Our target was an OmpR/PhoB-type domain-containing protein from Chloroflexota: MMNEKIAKSPLSLRRSKVFTTSDGEVVIDLKRYRVTVRGEIVRLTPMEFRLLSALVRRAGQVVPHKTLLTEVWGPEYVDKTHYLKLYIRYLRRKIEKDPSKPRYILTKWGVGYYFKP

And we began with this 68-residue minibinder: GEEEEEEELDEEYEKINALYMEAMKAVRKYKKSGDKAALIKVIKKIYKELPPEYKQDFIKFVAPLLAQ

Here is the predicted structure of the unmutated complex.
């Protein structure tokens, strides 16, 4: 019983997951830092992947601006929402079929962003 | 075959990730020391080591950090 709780640590969950969107078009391998979009490998930079990973780990949940900034860049950057907006735009250009009409990386205005599975 | 190509891509990505993390570490040192010359030296070294397809993305990554 107790060994099962130890095996479910947050670190273990982050390293074991491959996520596929409900439409099957986007596959994210968190262990290998790999993204496939509509059958093609999409090259993300490490900072882009860190941001995507933060959203995907909380798929379906809105992640506040400050949480994303702190997790991806660090606590000294918590007020740099311009950076976050820029990298969200980069991710949408690489993952969304139409970046102006995102299906996966969505905005909650005034709050943050979320990944729709 | 495809398995060998996937392993090579994983290794390449790990090297690229390490270079970006080295840059983040250099930025943190700069924020504490104020030694911008040391930071620029590290950034130039990393830029030279990066494969061509990452160089523009790397500059986009570091430029906002350097403006702080």
């Amino acid at each position: 019983m107790m060994n099962e709780k130890i095996a479910k640590s947050p670190l273990s969950l982050r390293r074991s997951k491959v996520f596929t969107t409900s439409d099957g078009e986007v596959v994210i391998d968190l262990k290998r830092y790999r993204v496939t979009v509509r059958g093609e490998i999409v090259r993300l930079t490490p900072m882009e992947f860190r941001l995507l990973s933060a959203l995907v780990r909380r798929a379906g949940q809105v992640v506040p601006h400050k949480t994303l900034l702190t997790e991806v860049w660090g606590p000294e950057y918590v007020d740099k929402t311009h950076y976050l907006k820029l990298y969200i735009r980069y991710l949408r250009r690489k993952i969304e079929k139409d970046p102006s009409k995102p299906r996966y990386i969505l905005t909650k205005w005034g709050v943050g962003y979320y990944f729709k599975p | 075959g495809e398995e060998e190509e996937e392993e090579e891509l994983d290794e390449e990505y790990e090297k690229i990730n390490a270079l970006y993390m080295e840059a983040m570490k250099a930025v943190r040192k700069y924020k504490k020391s104020g030694d911008k010359a040391a930071l620029i030296k590290v950034i130039k070294k990393i830029y030279k080591e990066l494969p061509p397809e990452y160089k523009q993305d790397f500059i986009k990554f570091v430029a906002p950090l350097l403006a702080q």

Let's first walk across the site. On the target, it ran from a strand and loop carrying K31, R32, Y33 and R34, past R43 to T45, onto the helix bearing P46, M47 and R50. Beyond lay W73, a loop with E76, Y77 and K80, and the helix holding Y83 and L86. The binder faced this surface with its first and third helices.

Bear in mind that all the structures were modeled, and every effect on binding is an estimate that no experiment has tested. At each step, a variant was compared with the working design, the best one up to that point.

## Step 1: Y13L

We started in the binder's first helix with Y13L, replacing a tyrosine that rested against the target's Y33 and P46. The prediction was a worse binder. The variant could not be placed reliably, so we had no new contacts to read, but leucine may have been too small to stand in for the ring.

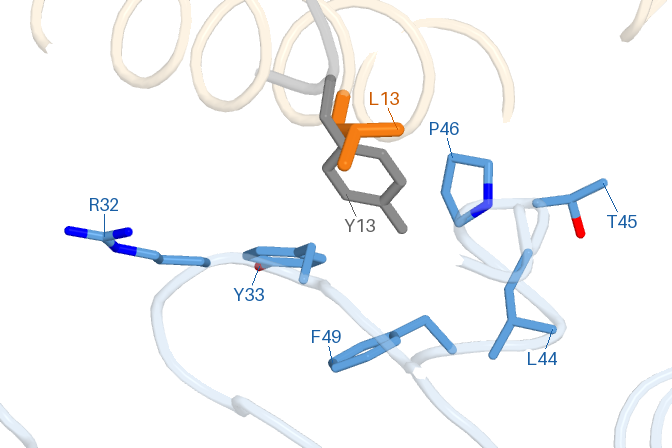
Y13L near the target's Y33, P46 and F49, with the old side chain gray, the new one orange and target residues blue. Here and below, any dashes link polar atoms that lie close in one sampled model; the discussion ignores those that don't recur across predictions.

## Step 2: P64A and L65I

Over in the third helix came P64A and L65I. Both original residues touched the target's Y83 and hydrogen-bonded to it through their backbones, and L65 also met Y77. In this variant, the predicted interaction was weakened, and no dependable pose emerged. A smaller side chain at 64 or earlier branching at 65 could have spoiled the fit.

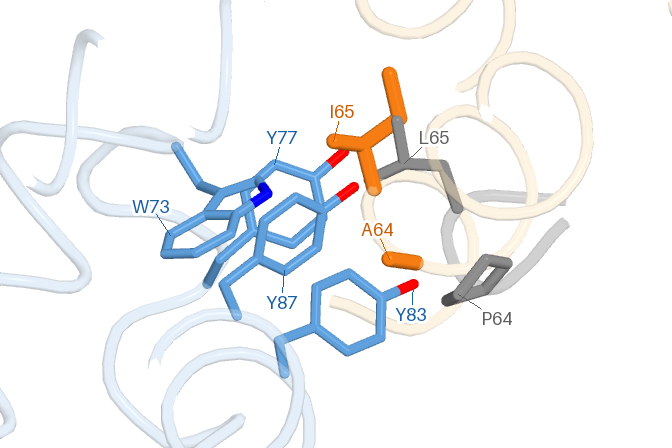
P64A and L65I laid onto the earlier design's pose, near the target's Y77 and Y83.

## Step 3: D10A

D10A removed an aspartate that formed salt bridges with the target's R32 and R34. Here the substitution kept predicted binding steady, and the working design stayed as it was. Alanine only grazed the target, but the binder's E6 picked up a salt bridge to R32, and its E14 a hydrogen bond to Y33. Those neighbors may have compensated.

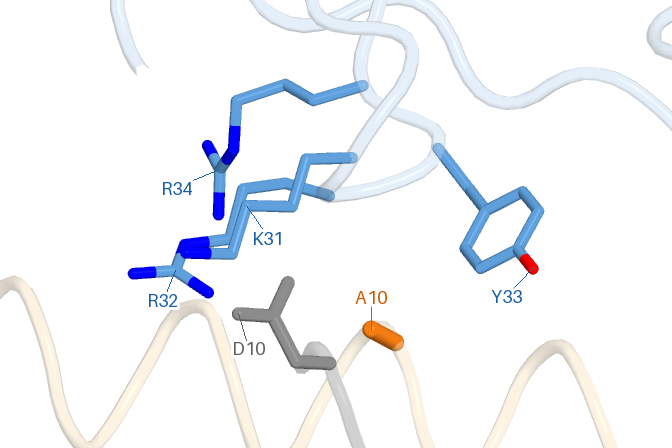
D10A beside the target's R32, Y33 and R34.

## Step 4: N17D and Q68D

Next came two acids, N17D and Q68D. N17 lay against the target's P46, while Q68, the binder's last residue, just brushed K80. The variant was predicted to bind far more strongly, and it became the working design.

D17 kept the P46 contact and added a salt bridge to the target's R50. D68 settled against K80 and Y83, hydrogen-bonding to the tyrosine, and the binder's Y13 gained contact with F49. Each acid sat by a positive charge, a plausible reason for the gain, though we could not divide the credit.

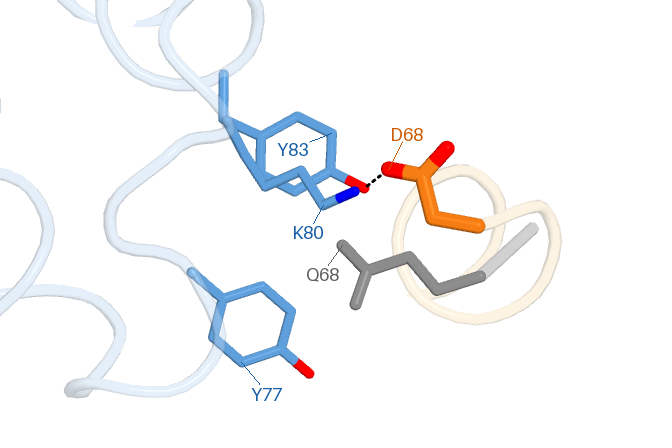
Q68D beside the target's Y77, K80 and Y83.

## Step 5: Y20L

Y20L replaced another first-helix tyrosine, this one lying against the target's P46. The binder with leucine came out as a much weaker predicted hit than the working design, with no trustworthy placement. Aromatic rings stack well on proline, and leucine probably could not supply that flat face.

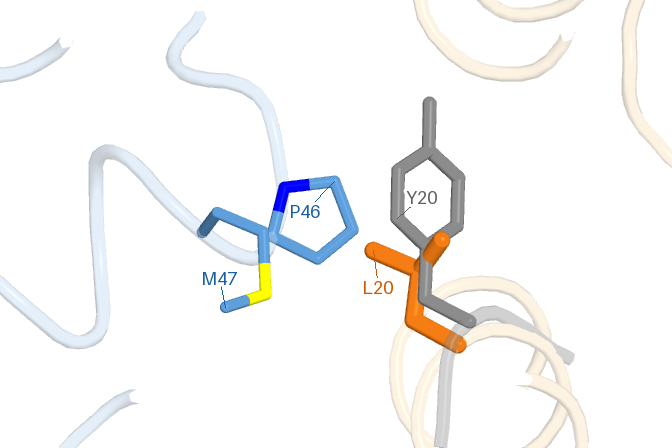
Y20L laid onto the earlier design's pose, near the target's P46 and M47.

## Step 6: E12Y and D68M

Now take E12Y with D68M. E12 had no lasting contact with the target, whereas D68 touched K80 and hydrogen-bonded to Y83. The forecast was a far worse binder, and its position on the target was uncertain. Losing the acid beside K80 was the natural suspect, but the new tyrosine could also have contributed.

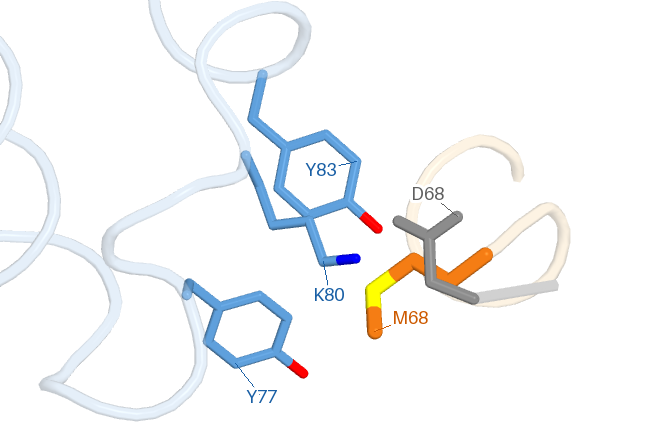
D68M near the target's K80 and Y83.

## Step 7: M24Y

M24Y put a ring in place of a methionine nestled against the target's M47 and W73. In this variant, the modeled interaction was greatly weakened. Without a reliable pose, we could only infer that a flexible side chain suited this space better than a bulky, rigid one.

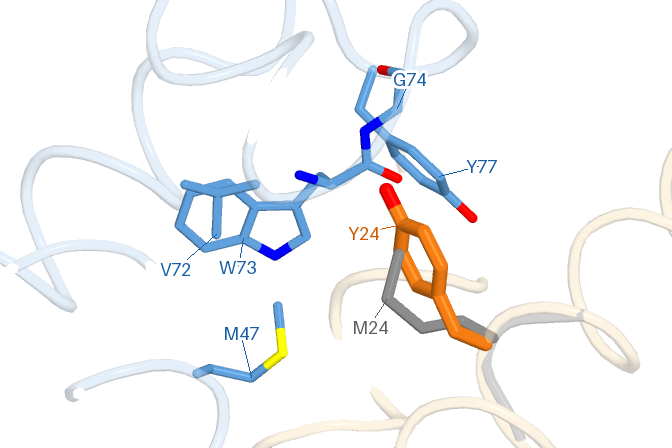
M24Y laid onto the earlier design's pose, near the target's M47, W73 and Y77.

## Step 8: F61L

In the third helix, F61L replaced a phenylalanine that leaned on the target's M47. Here the substitution lowered predicted binding. Leucine still touched M47, and it gained contact and a backbone hydrogen bond with Y83. However, the binder's P64 and D68 lost their hydrogen bonds to Y83, and L65 lost its packing there. Perhaps the ring had held this end of the helix in position.

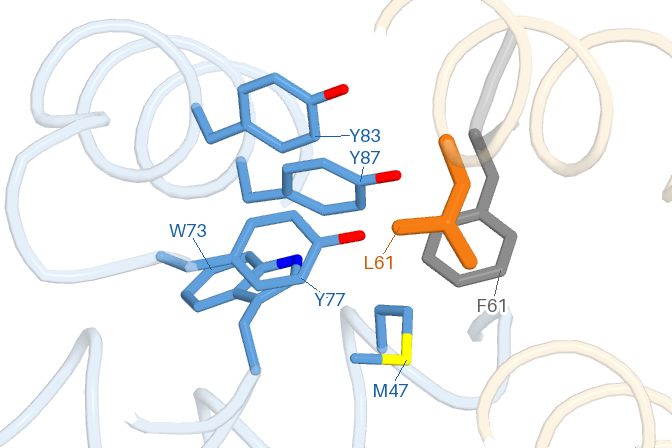
F61L among the target's M47, W73 and Y83.

## Step 9: P64L

P64L exchanged the proline that touched the target's Y83 and made a backbone hydrogen bond to it. This variant was expected to bind much more strongly, and we carried it forward as the working design.

The hydrogen bond disappeared, but leucine spanned both Y83 and L86. Elsewhere, the binder's M21 met the target's M47, and its R28 met Y77. Covering more hydrophobic surface probably helped, and removing a proline may also have steadied the helix.

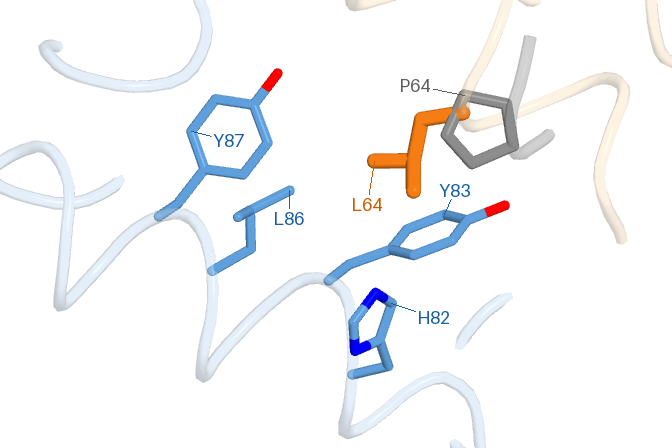
P64L beside the target's Y83 and L86.

## Step 10: E6S

E6S took away a glutamate that by then formed a salt bridge with the target's R32. The binder with serine was a comparable predicted hit and was not kept. Serine made only glancing contact with R32 and R34, suggesting that this bridge at the edge of the site contributed little.

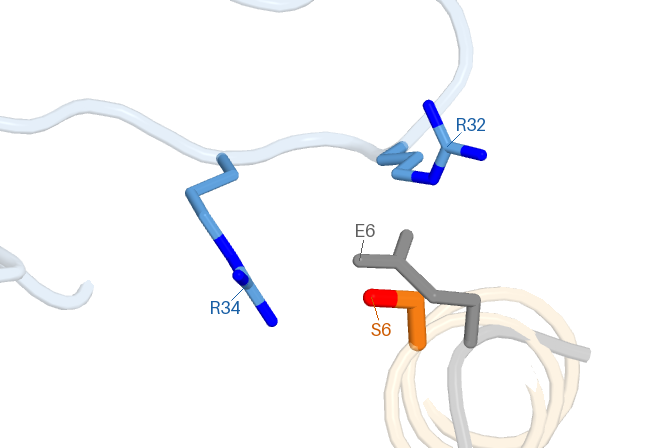
E6S near the target's R32 and R34.

## Step 11: L64V

L64V shortened the side chain lying across the target's Y83 and L86. It was predicted to be a worse binder. Valine held on to Y83 but no longer reached L86, which suggested that leucine's extra length mattered. Valine is also less comfortable in a helix.

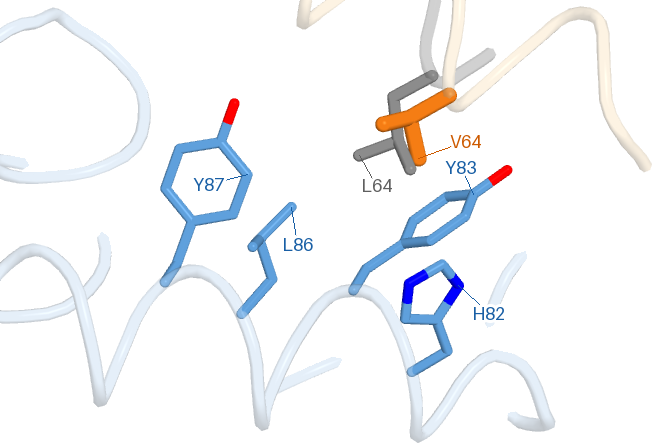
L64V near the target's Y83 and L86.

## Step 12: Y54W and L64Y

Y54W and L64Y enlarged two third-helix residues. Y54 touched the target's R43 and P46, and L64 touched Y83 and L86. In this variant, the computed interaction was sharply weakened.

W54 added contact with the target's T45. Y64 kept L86 and hydrogen-bonded to Y90, but traded its packing on Y83 for a backbone hydrogen bond. Meanwhile, the binder's R28 lost Y77 and its E53 lost R43. Either larger ring might have shifted the binder, so new hydrogen bonds did not guarantee a better fit.

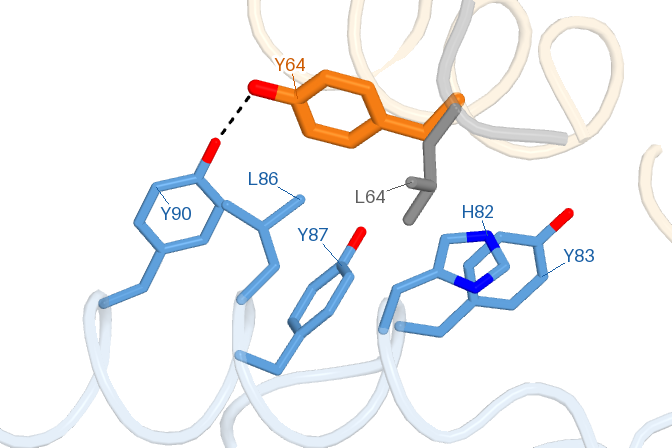
L64Y among the target's Y83, L86 and Y90.

## Step 13: Y20S and D57Y

Then came Y20S and D57Y. Y20 covered the target's P46, while D57 touched T45 and sat near the similarly charged E48. Here the pair lowered predicted binding a great deal, leaving no credible pose. Given the earlier leucine result, losing the ring at 20 seemed a likely cause, although D57Y was never tested alone.

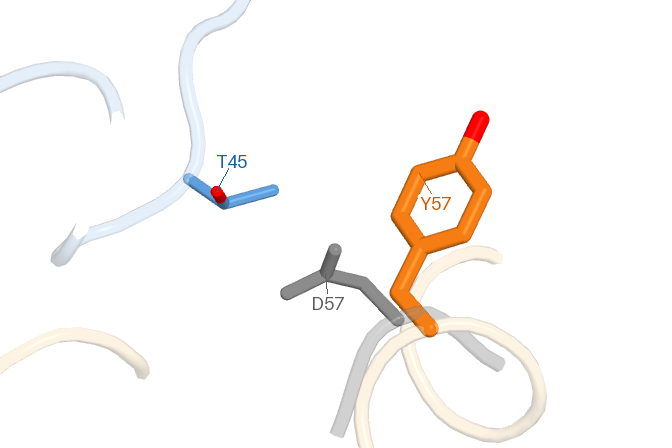
D57Y laid onto the earlier design's pose, beside the target's T45.

## Step 14: L9Y and D10V

L9Y and D10V changed neighbors in the first helix. L9 scarcely reached the target's R34, and D10 by now only skimmed K31, R32 and Y33. The variant was predicted to bind more strongly and became the working design.

Y9 lay against the target's Y33 and R34 and hydrogen-bonded to the Y33 backbone. V10 packed against R32 and Y33, although the binder's Y13 lost F49. Together, the substitutions probably made a loose edge snug, using the aromatic ring and arginine stems as packing surfaces.

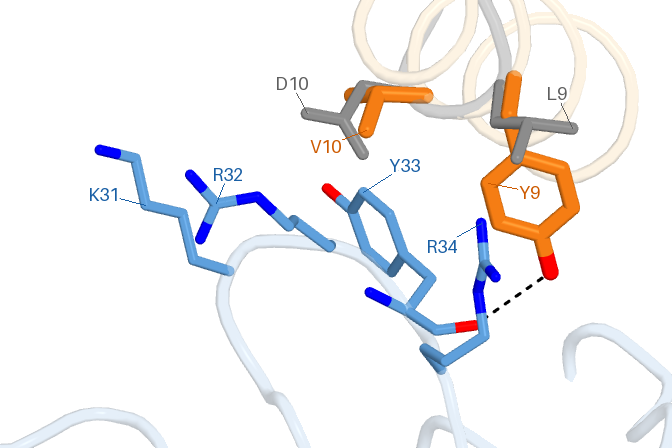
L9Y and D10V against the target's R32, Y33 and R34.

## Step 15: Y13F and R28I

Consider Y13F with R28I. Y13 touched the target's Y33 and hydrogen-bonded to the backbone of L44 and T45. R28 touched E76 and Y77, forming a salt bridge with the glutamate. This binder was a comparable hit by prediction, so the working design stood.

F13 packed against the target's Y33, T45 and F49, and I28 still met E76 and Y77, while the binder's Y54 lost R43. Nonpolar contact may have made up for the missing polar bonds.

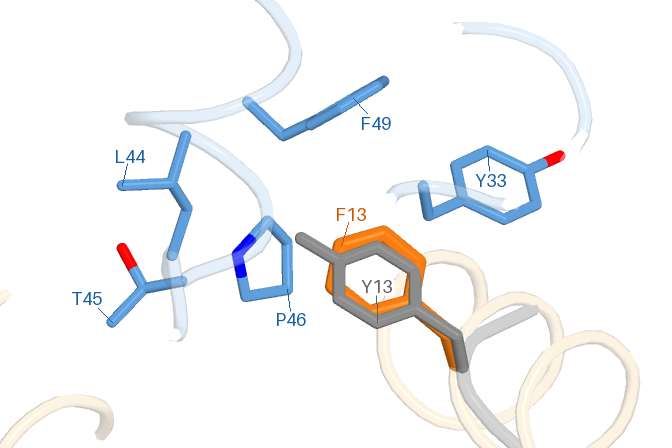
Y13F among the target's Y33, T45 and F49.

## Step 16: Y13F

Y13F by itself removed just the hydroxyl from the ring that touched the target's Y33 and bonded to the L44 and T45 backbone. It was predicted to be a neutral change and was set aside. Phenylalanine kept Y33 and reached F49. Alongside the leucine result, this suggested that the ring mattered more than its hydroxyl.

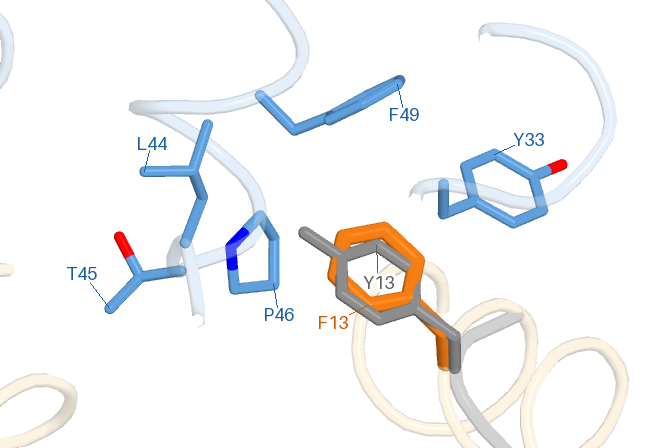
Y13F near the target's Y33, L44, T45 and F49.

## Step 17: K15L

K15L changed a first-helix lysine with no persistent target contact. In this variant, the predicted interaction was preserved, and we stayed with the working design. Leucine did not engage the target either, presumably because this position faced away from it.

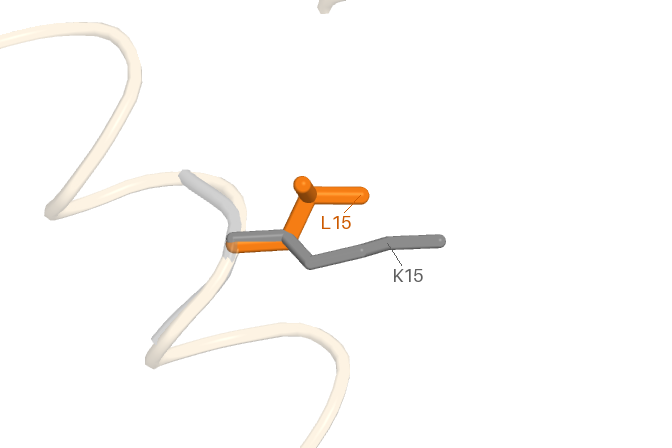
K15L, with no target residue close enough to be drawn.

## Step 18: Y13F and E53A

Y13F was also paired with E53A. Y13 had its contacts with the target's Y33, L44 and T45, and E53 rested against R43. Here the pair left computed binding steady and was not adopted. F13 touched Y33, T45 and F49, while alanine nearly lost R43, implying that the glutamate's contact was dispensable.

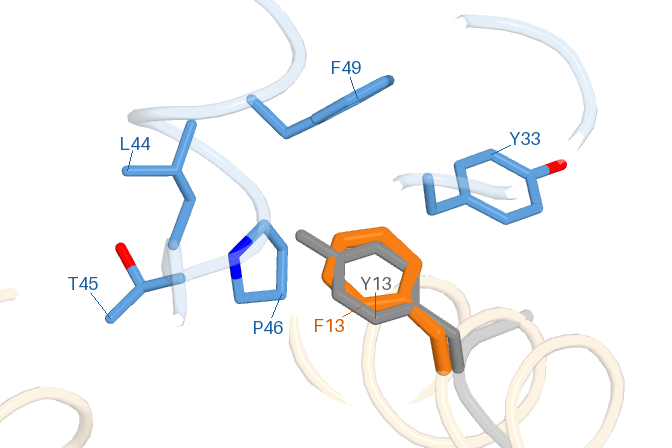
Y13F beside the target's Y33, T45 and F49.

## Step 19: E6P and D57P

E6P and D57P replaced two acids with prolines. E6 formed a salt bridge with the target's R32, and D57 touched T45 near E48. The variant was expected to bind about as strongly, so the working design remained.

P6 touched the target's R32, P57 kept T45, and the binder's Y13 regained F49. The charge clash with E48 was gone, but any relief may have been offset by proline's cost in a helix. The contacts could not settle that.

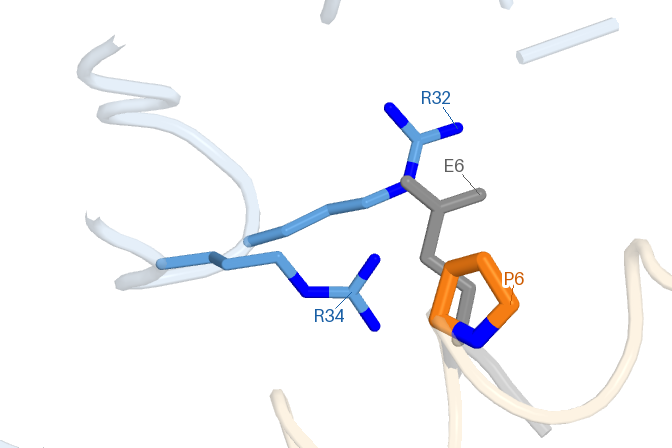
E6P near the target's R32 and R34, with the old binder laid onto the new pose.

## What the target asked for

The best design overall came from step 14 and carried L9Y, D10V, N17D, P64L and Q68D. It was predicted to bind far better than the starting design, with a confidently modeled interface.

Here is its sequence: GEEEEEEEYVEEYEKIDALYMEAMKAVRKYKKSGDKAALIKVIKKIYKELPPEYKQDFIKFVALLLAD

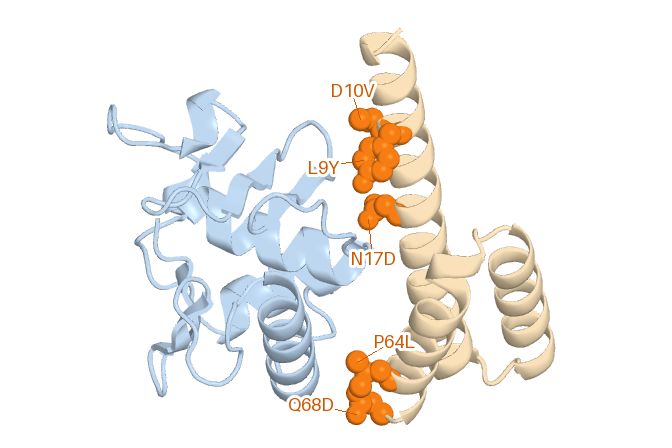
The final complex, with the target pale blue, the binder pale orange and side chains that differ from the start as orange spheres.

So what did the predictions favor? In the binder's first helix, they favored aromatic rings at 13 and 20, by the target's Y33 and P46, with either tyrosine or phenylalanine at 13. They preferred flexible methionine at 24 by W73, and tyrosine at 9 paired with valine at 10 against R32 to R34. In the third helix, they favored phenylalanine at 61 on the target's M47, and leucine at 64, long enough to span Y83 and L86. Aspartates at 17 and 68, tested as a pair, complemented the target's R50 and K80.

Binder positions 6, 15, 28 and 53 tolerated the substitutions tried, so not every salt bridge needed keeping. The predictions argued against swapping the rings at 13, 20 or 61 for leucine, putting tyrosine at 24, or shortening 64 to valine. Less certainly, because they came with other changes, they also discouraged larger rings at 54 and 64 and giving up the acid at 68.